# Editing a minibinder against an archaeal PaREP1/PaREP8 protein

The starting design was a helical minibinder of 82 residues with a strongly acidic loop. In the modelled complex it had no well-defined position on its target, a protein of the archaeal PaREP1/PaREP8 family from Acidilobus.

Target sequence: MTPTTKYMELLKAAEDLVYSSRSAARTYHRWGREDAVKELRQIEELAASVVEAIASGRAEKLRDLYFEVTQVSVTYSRNRYADPRVSSSLLYMRNLLAEYAKS

Starting binder sequence: SPEAAAEMAELRRHANRALLRYFRQRLREAAGDDGEDDDEDEDEAFARRASPASLREILRDMPDVDDPRMRRLKRRLREVLQ

Structure prediction before any mutation:
Amino acid sequence: MTPTTKYMELLKAAEDLVYSSRSAARTYHRWGREDAVKELRQIEELAASVVEAIASGRAEKLRDLYFEVTQVSVTYSRNRYADPRVSSSLLYMRNLLAEYAKS
Amino acid sequence: SPEAAAEMAELRRHANRALLRYFRQRLREAAGDDGEDDDEDEDEAFARRASPASLREILRDMPDVDDPRMRRLKRRLREVLQ
């Protein structure tokens, strides 16, 4: 797989995660679950940071993000009230980021 | 190779458009606009016509918003536009 193809997959995964985390946050906000909203905002910011790193061409930022995303992904996957789509998208983005952690 | 460079440039344009859509959405939230998701077509149109020059004007004219996330995003966009 070419480096550009991997960047494109990562970009799509990050965009999907921004969308899904924002959508879930709106739902939980309507249900009065502000603790869930706060957690989803953290996930949203991580996904947006991945997009920014790709846009700026700074691959070393992707390495830093991998560790942070990994910690958040593990925590979120253990939350029994986690949104399944967000959980799956977050794990997928983390798996794509793993390629850039090898330096 | 010229082909790989062209592919990377196209990728970066896509990433910049995605970042601009996200930035516009966060601007609306910071300004207290709680509009629905039905602005998606407007956000896409904004991202399609945005250029480095247009983005610099938007950043220059942007209202001061007391929101740490907004300040961080603004800083990141300035870095991309350098």

All structures and outcomes described here were computed, and none was measured in an experiment. Each trial edited the best design so far, called the current lead, and was compared with it.

## Helix 1 and the acidic loop

Trial 1 evaluated A6D, and this binder was predicted to bind about as strongly as the starting design. The edit replaced a methyl group early in helix 1 with a short acidic side chain. Neither version could be placed reliably on the target, so no contacts could be assigned, and the starting design remained the current lead.

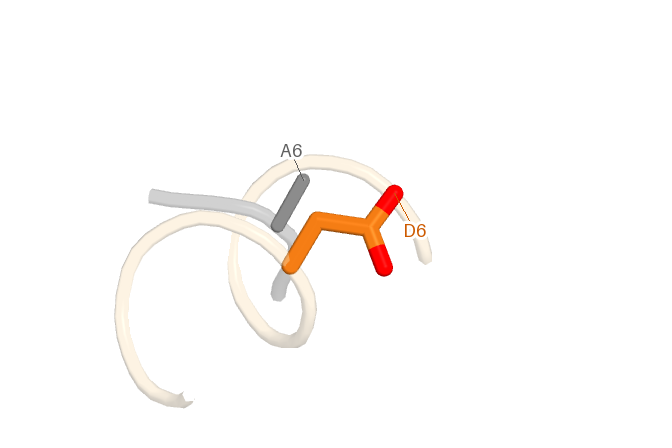
The A6D site, with the old side chain in gray and the new one in orange; target residues, otherwise blue, are too distant to appear. Here and below, any dashes link polar atoms that lie close in one sampled model; the text counts only contacts that most of the models share.

For L11K/A15L, in trial 2, the computed result was weaker binding. Within helix 1, hydrophobic Leu11 became a charged lysine and small Ala15 became a bulkier leucine. The complex remained poorly defined, and the loss could not be assigned to either edit alone. Both were discarded.

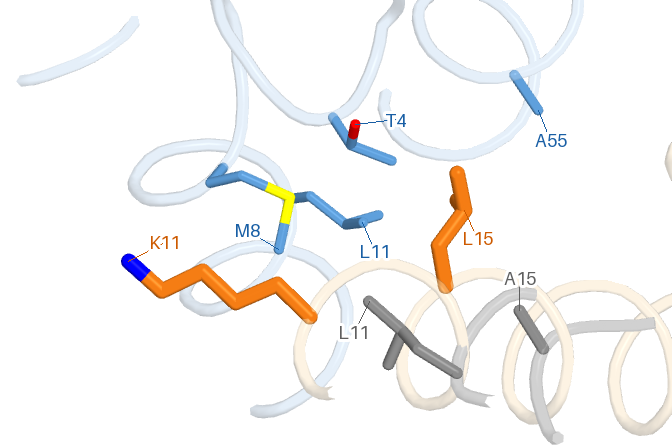
L11K/A15L, with the old binder laid onto the new pose beside target Thr4, Met8, Leu11 and Ala55.

The D37L variant of trial 3 was predicted to bind less avidly than the current lead. It put a hydrophobic side chain in place of Asp37 in the binder's acidic loop. Leucine is generally a poor match for such polar surroundings, but without a dependable pose there were no contacts to explain the result.

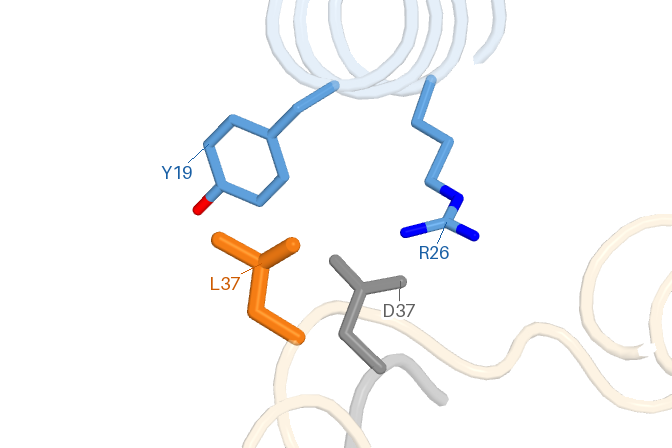
The D37L site, shown with target Tyr19 and Arg26.

Per the model, L19K in trial 4 probably impaired recognition of the target, and it was set aside. As in trial 2, a leucine of helix 1 had become lysine, and the binder's placement stayed uncertain. One possible reading was that the helix needed its hydrophobic surface, although no contact could confirm this.

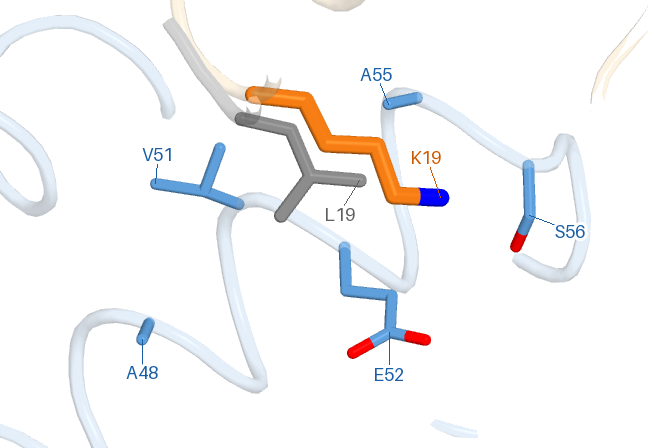
The L19K site, shown with target Ala48, Val51, Glu52, Ala55 and Ser56.

## Helix 4 and the edge of the site

In the V80A variant of trial 5, the binder's predicted hold on the target was stronger. Shortening Val80, near the end of helix 4, gave a complex with a well-defined pose, in which Ala80 only grazed target Glu52 and Ala55. Such light contact was unlikely to supply much attraction, so the smaller side chain may instead have allowed the helices to settle against the target. V80A was carried forward in the new current lead.

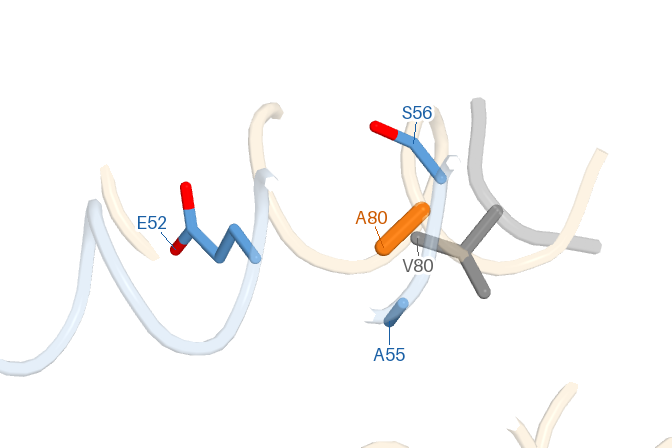
The V80A site, shown with target Glu52, Ala55 and Ser56.

## Binder position 22 and the loop before helix 4

Trial 6 evaluated Y22E, and this binder was predicted to bind far more weakly than the current lead. Tyr22 of helix 1 had rested against target Val18, Glu44 and Ala48 and formed a hydrogen bond to Glu44. With glutamate there, the binder no longer had a reliable pose. The edit probably cost hydrophobic packing while bringing a negative charge toward an acidic target residue.

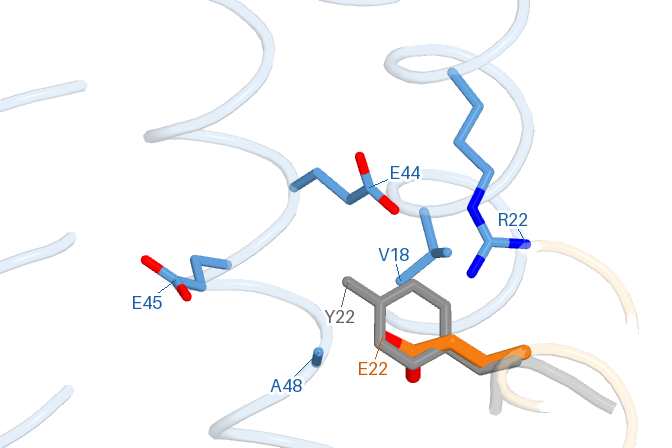
The Y22E site, shown with target Val18, Arg22, Glu44, Glu45 and Ala48.

For A18M/Y22D, in trial 7, the calculation gave weaker binding. Binder Ala18 had lain against target Glu15, one helical turn from the contacts of binder Tyr22, and the variant lost this defined arrangement. Aspartate plausibly shared the drawbacks of glutamate at position 22. The effect of the longer methionine could not be separated from it, and neither edit was kept.

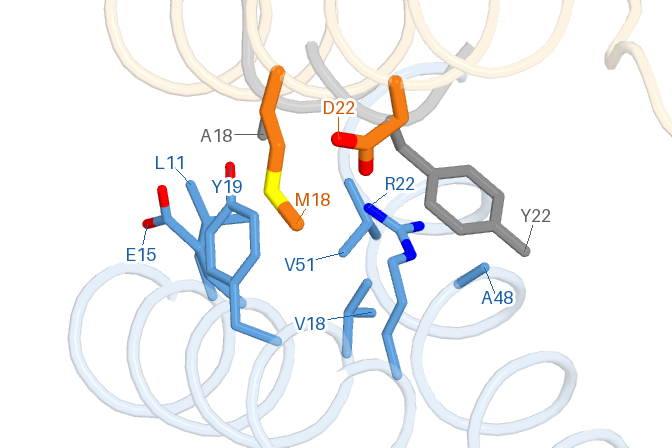
A18M/Y22D among target residues including Glu15, Val18, Tyr19, Arg22 and Ala48.

The Y22E/E29A variant of trial 8 was expected to bind far less avidly than the current lead. Besides replacing the tyrosine, it removed binder Glu29, which had formed salt bridges from helix 1 to target Arg22 and Arg41. No trustworthy pose remained. Because Y22E alone had already caused a large loss, this trial could not establish what those salt bridges were worth.

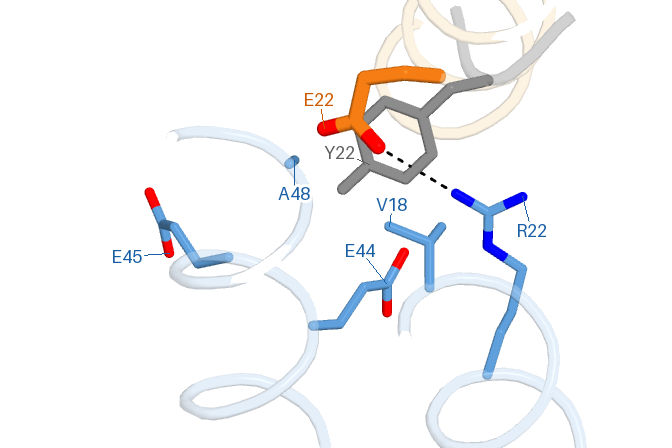
The Y22E edit of the Y22E/E29A variant, shown with target Val18, Arg22, Glu44, Glu45 and Ala48.

Per the model, D67K in trial 9 probably impaired recognition severely. Asp67, in the binder loop before helix 4, had made no persistent contact with the target, yet reversing its charge left the binder's placement uncertain. The contacts did not explain this. An effect on the loop's own shape was possible, and the aspartate was retained.

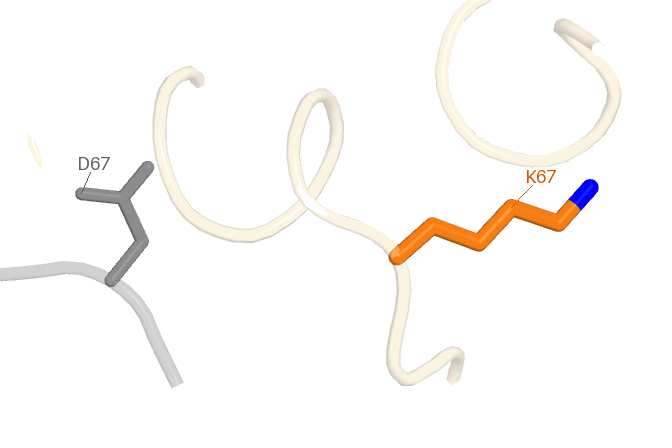
The D67K variant laid onto the earlier design's pose, with no target residue near enough to draw.

In the Y22I variant of trial 10, the binder's modelled hold on the target was far stronger. Ile22 kept the packing against target Val18 but gave up the tyrosine's contacts with Glu44 and Ala48, including the hydrogen bond. Elsewhere, binder Pro63 came to rest on target Glu52, while binder Arg76 lost its packing and salt bridge with that residue. An unfavorable approach between binder Arg26 and target Arg41 also disappeared.

A compact hydrophobic side chain may have let the binder seat itself better than the long aromatic one had, outweighing the polar bonds that were lost. Y22I joined V80A in the current lead.

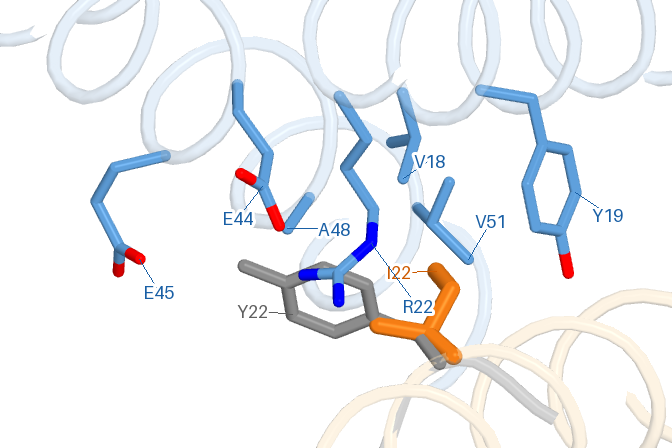
Y22I among target residues including Val18, Tyr19, Glu44 and Ala48.

## Helix 4 and the contact face of helix 1

Trial 11 evaluated R78E, and this binder was predicted to bind far more weakly than the current lead. Neither arginine nor glutamate at this helix 4 position touched the target consistently, but other contacts shifted. Binder Pro63 left target Glu52, and binder Arg69 approached the like charge of target Arg41. Binder Gln25 gained packing and a backbone hydrogen bond with target Arg22. The charge reversal therefore seemed to act indirectly, perhaps by changing how the binder's helices sat, and it was rejected.

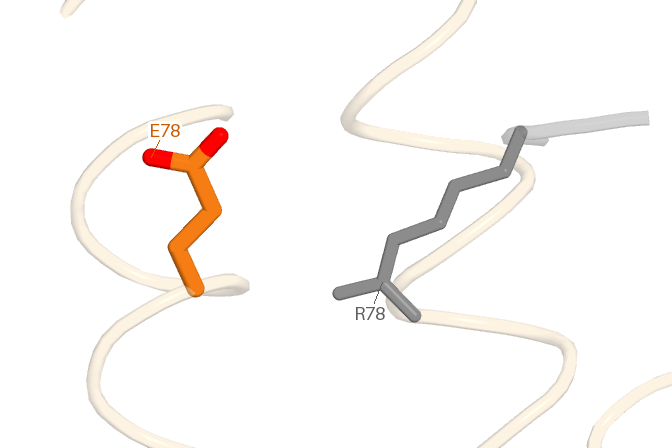
R78E, with the old binder laid onto the new pose and no target residue close enough to appear.

For R12S, in trial 12, the computed result was weaker binding. Arg12 of helix 1 had leaned on target Ala55, whereas the short serine made no lasting contact. Binder Leu19 picked up a contact with Ala55, but this apparently did not compensate. The arginine, which was retained, may have been useful for its reach, since a long charged side chain can also provide packing.

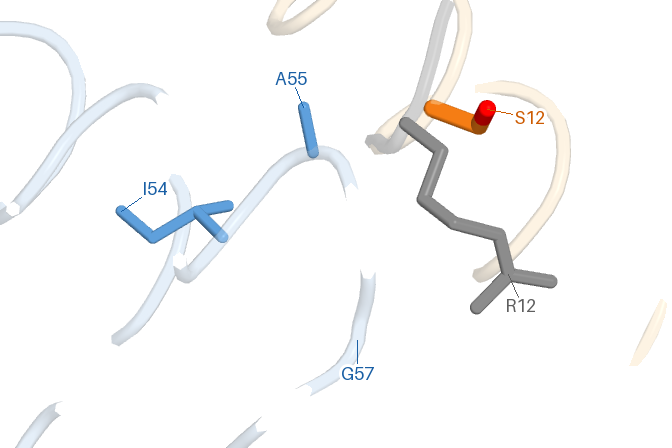
The R12S site, shown with target Ile54, Ala55 and Gly57.

The A15S/I22F variant of trial 13 was predicted to bind far less avidly than the current lead. Binder Ala15 had nestled against target Leu11, Ile54 and Ala55, and binder Ile22 against target Val18. After the edits, no pose could be assigned with confidence. Serine brought a hydroxyl group to a nonpolar patch, and phenylalanine restored aromatic bulk at position 22. Either or both could have disturbed the fit, and neither was kept.

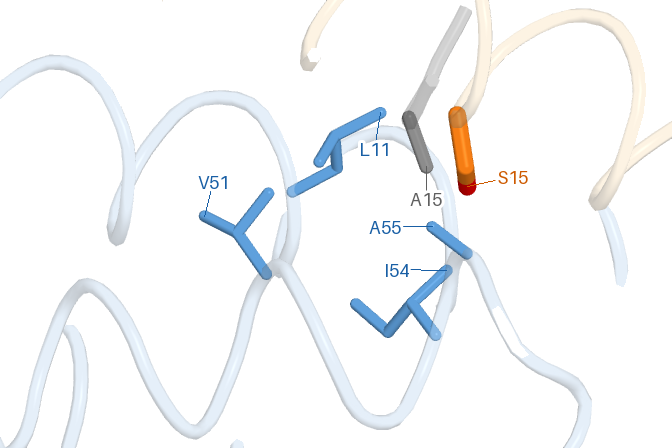
The A15S edit of the A15S/I22F variant, shown with target Leu11, Val51, Ile54 and Ala55.

Per the model, L11P/H14W in trial 14 probably caused a large loss of recognition. Binder Leu11 had packed against target Tyr7, Met8 and Ile54; proline kept the first two contacts but exchanged Ile54 for Thr4. Binder Trp14 lay on target Met8, as His14 had. New hydrogen bonds involving backbone atoms linked binder Glu7 to target Thr4 and binder Arg12 to target Ala55.

Proline lacks the amide hydrogen needed for regular helical bonding, so strain in helix 1 was a plausible cause, along with the lost Ile54 contact. A cost from the bulky tryptophan could not be excluded. The current lead stayed as it was.

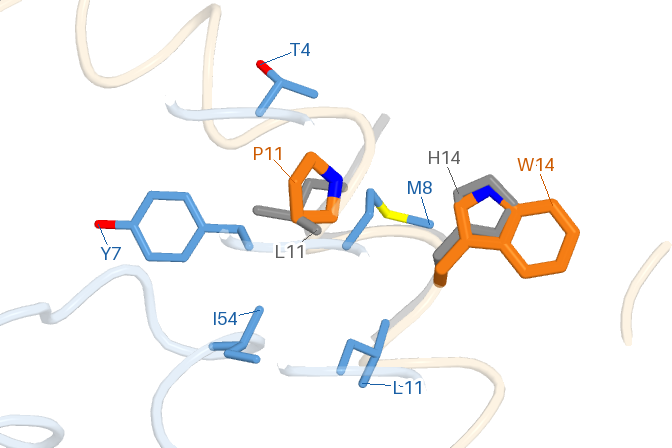
L11P/H14W, shown with target Thr4, Tyr7, Met8, Leu11 and Ile54.

## Polar positions around the interface

In the D37G/R76K variant of trial 15, the binder's predicted hold on the target was stronger. Glycine removed a charge from the acidic loop and allowed more backbone freedom, while lysine preserved the positive charge in helix 4. Neither position engaged the target steadily before or after, so the contacts offered no explanation and neither edit could be credited alone. Both were carried forward.

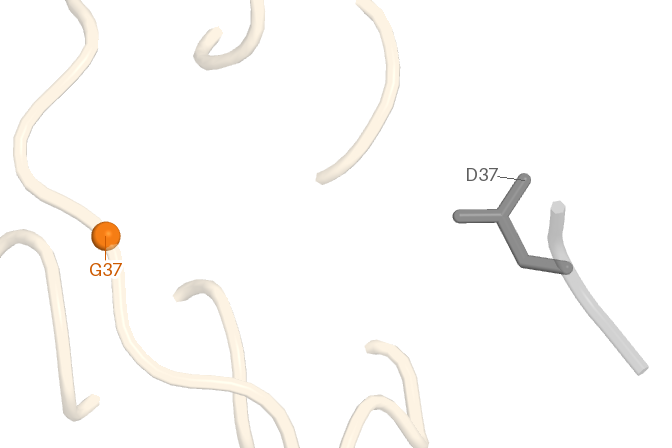
The D37G edit of the D37G/R76K variant, with the old binder laid onto the new pose and no target residue within drawing range.

Trial 16 evaluated N16W/R21L, and this binder was predicted to bind far more weakly than the current lead. In helix 1, Asn16 had only brushed target Ala55, while Arg21 had formed a salt bridge with target Glu15. The variant had no well-defined placement and was discarded. Loss of the charge pair, crowding by tryptophan, or both could have been responsible.

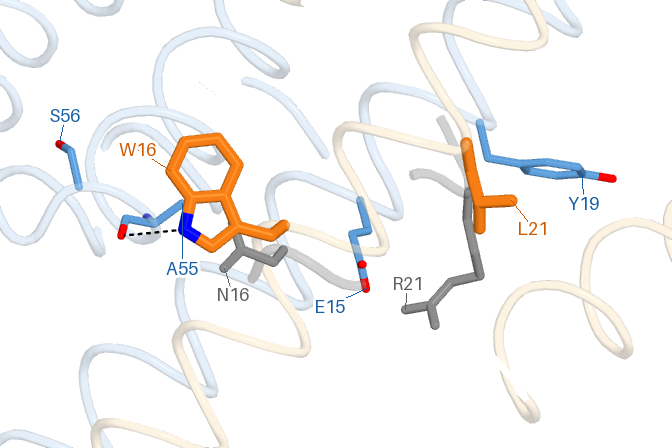
N16W/R21L, shown with target Glu15, Tyr19, Ala55 and Ser56.

## The interface as a whole

The best design was that of trial 15, which carried Y22I/D37G/R76K/V80A. It was predicted to bind far better than the starting design, with a confidently modelled interface against the target's helices.

Final binder sequence: SPEAAAEMAELRRHANRALLRIFRQRLREAAGDDGEGDDEDEDEAFARRASPASLREILRDMPDVDDPRMRRLKRKLREALQ

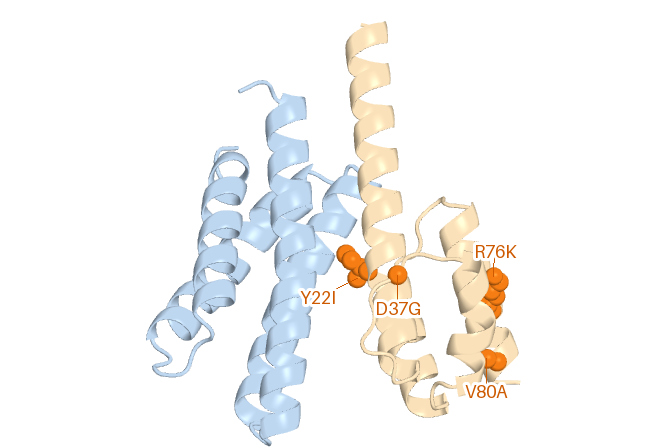
The whole final complex, with the target in pale blue, the binder in pale orange and the side chains changed from the start as orange spheres.

The predictions favored a binder that presented one long helix with a largely hydrophobic face. Binder Leu11 met target Tyr7, Met8 and Ile54, with binder His14 also on Met8. Small binder Ala15 fitted against target Leu11, Ile54 and Ala55, binder Ala18 against target Glu15, and binder Leu19 against target Val51 and Glu52. At binder position 22, which faced target Val18 and Tyr19, compact, branched isoleucine fared best among the residues tried.

Polar side chains bordered this face. Binder Arg21 paired with target Glu15, binder Arg26 with target Glu44, and binder Glu29 with target Arg22 and Arg26, although no trial isolated these salt bridges. Binder Glu7 formed a hydrogen bond to target Thr4, and binder Gln25 lay on target Tyr19. Outside helix 1, binder Pro63 rested on target Glu52, and alanine was preferred to valine at binder position 80. Like charges remained close between binder Arg26 and target Arg22, and between binder Asp61 and target Glu45.

The predictions disfavored an acid at binder position 22, lysine at 19, serine at 12 and leucine at 37. They also disfavored charge reversals at binder Asp67 and Arg78, even though neither had a steady target partner. On the less certain evidence of paired edits, they favored keeping binder position 15 small and nonpolar, keeping a positive charge at 21, and avoiding lysine or proline at 11.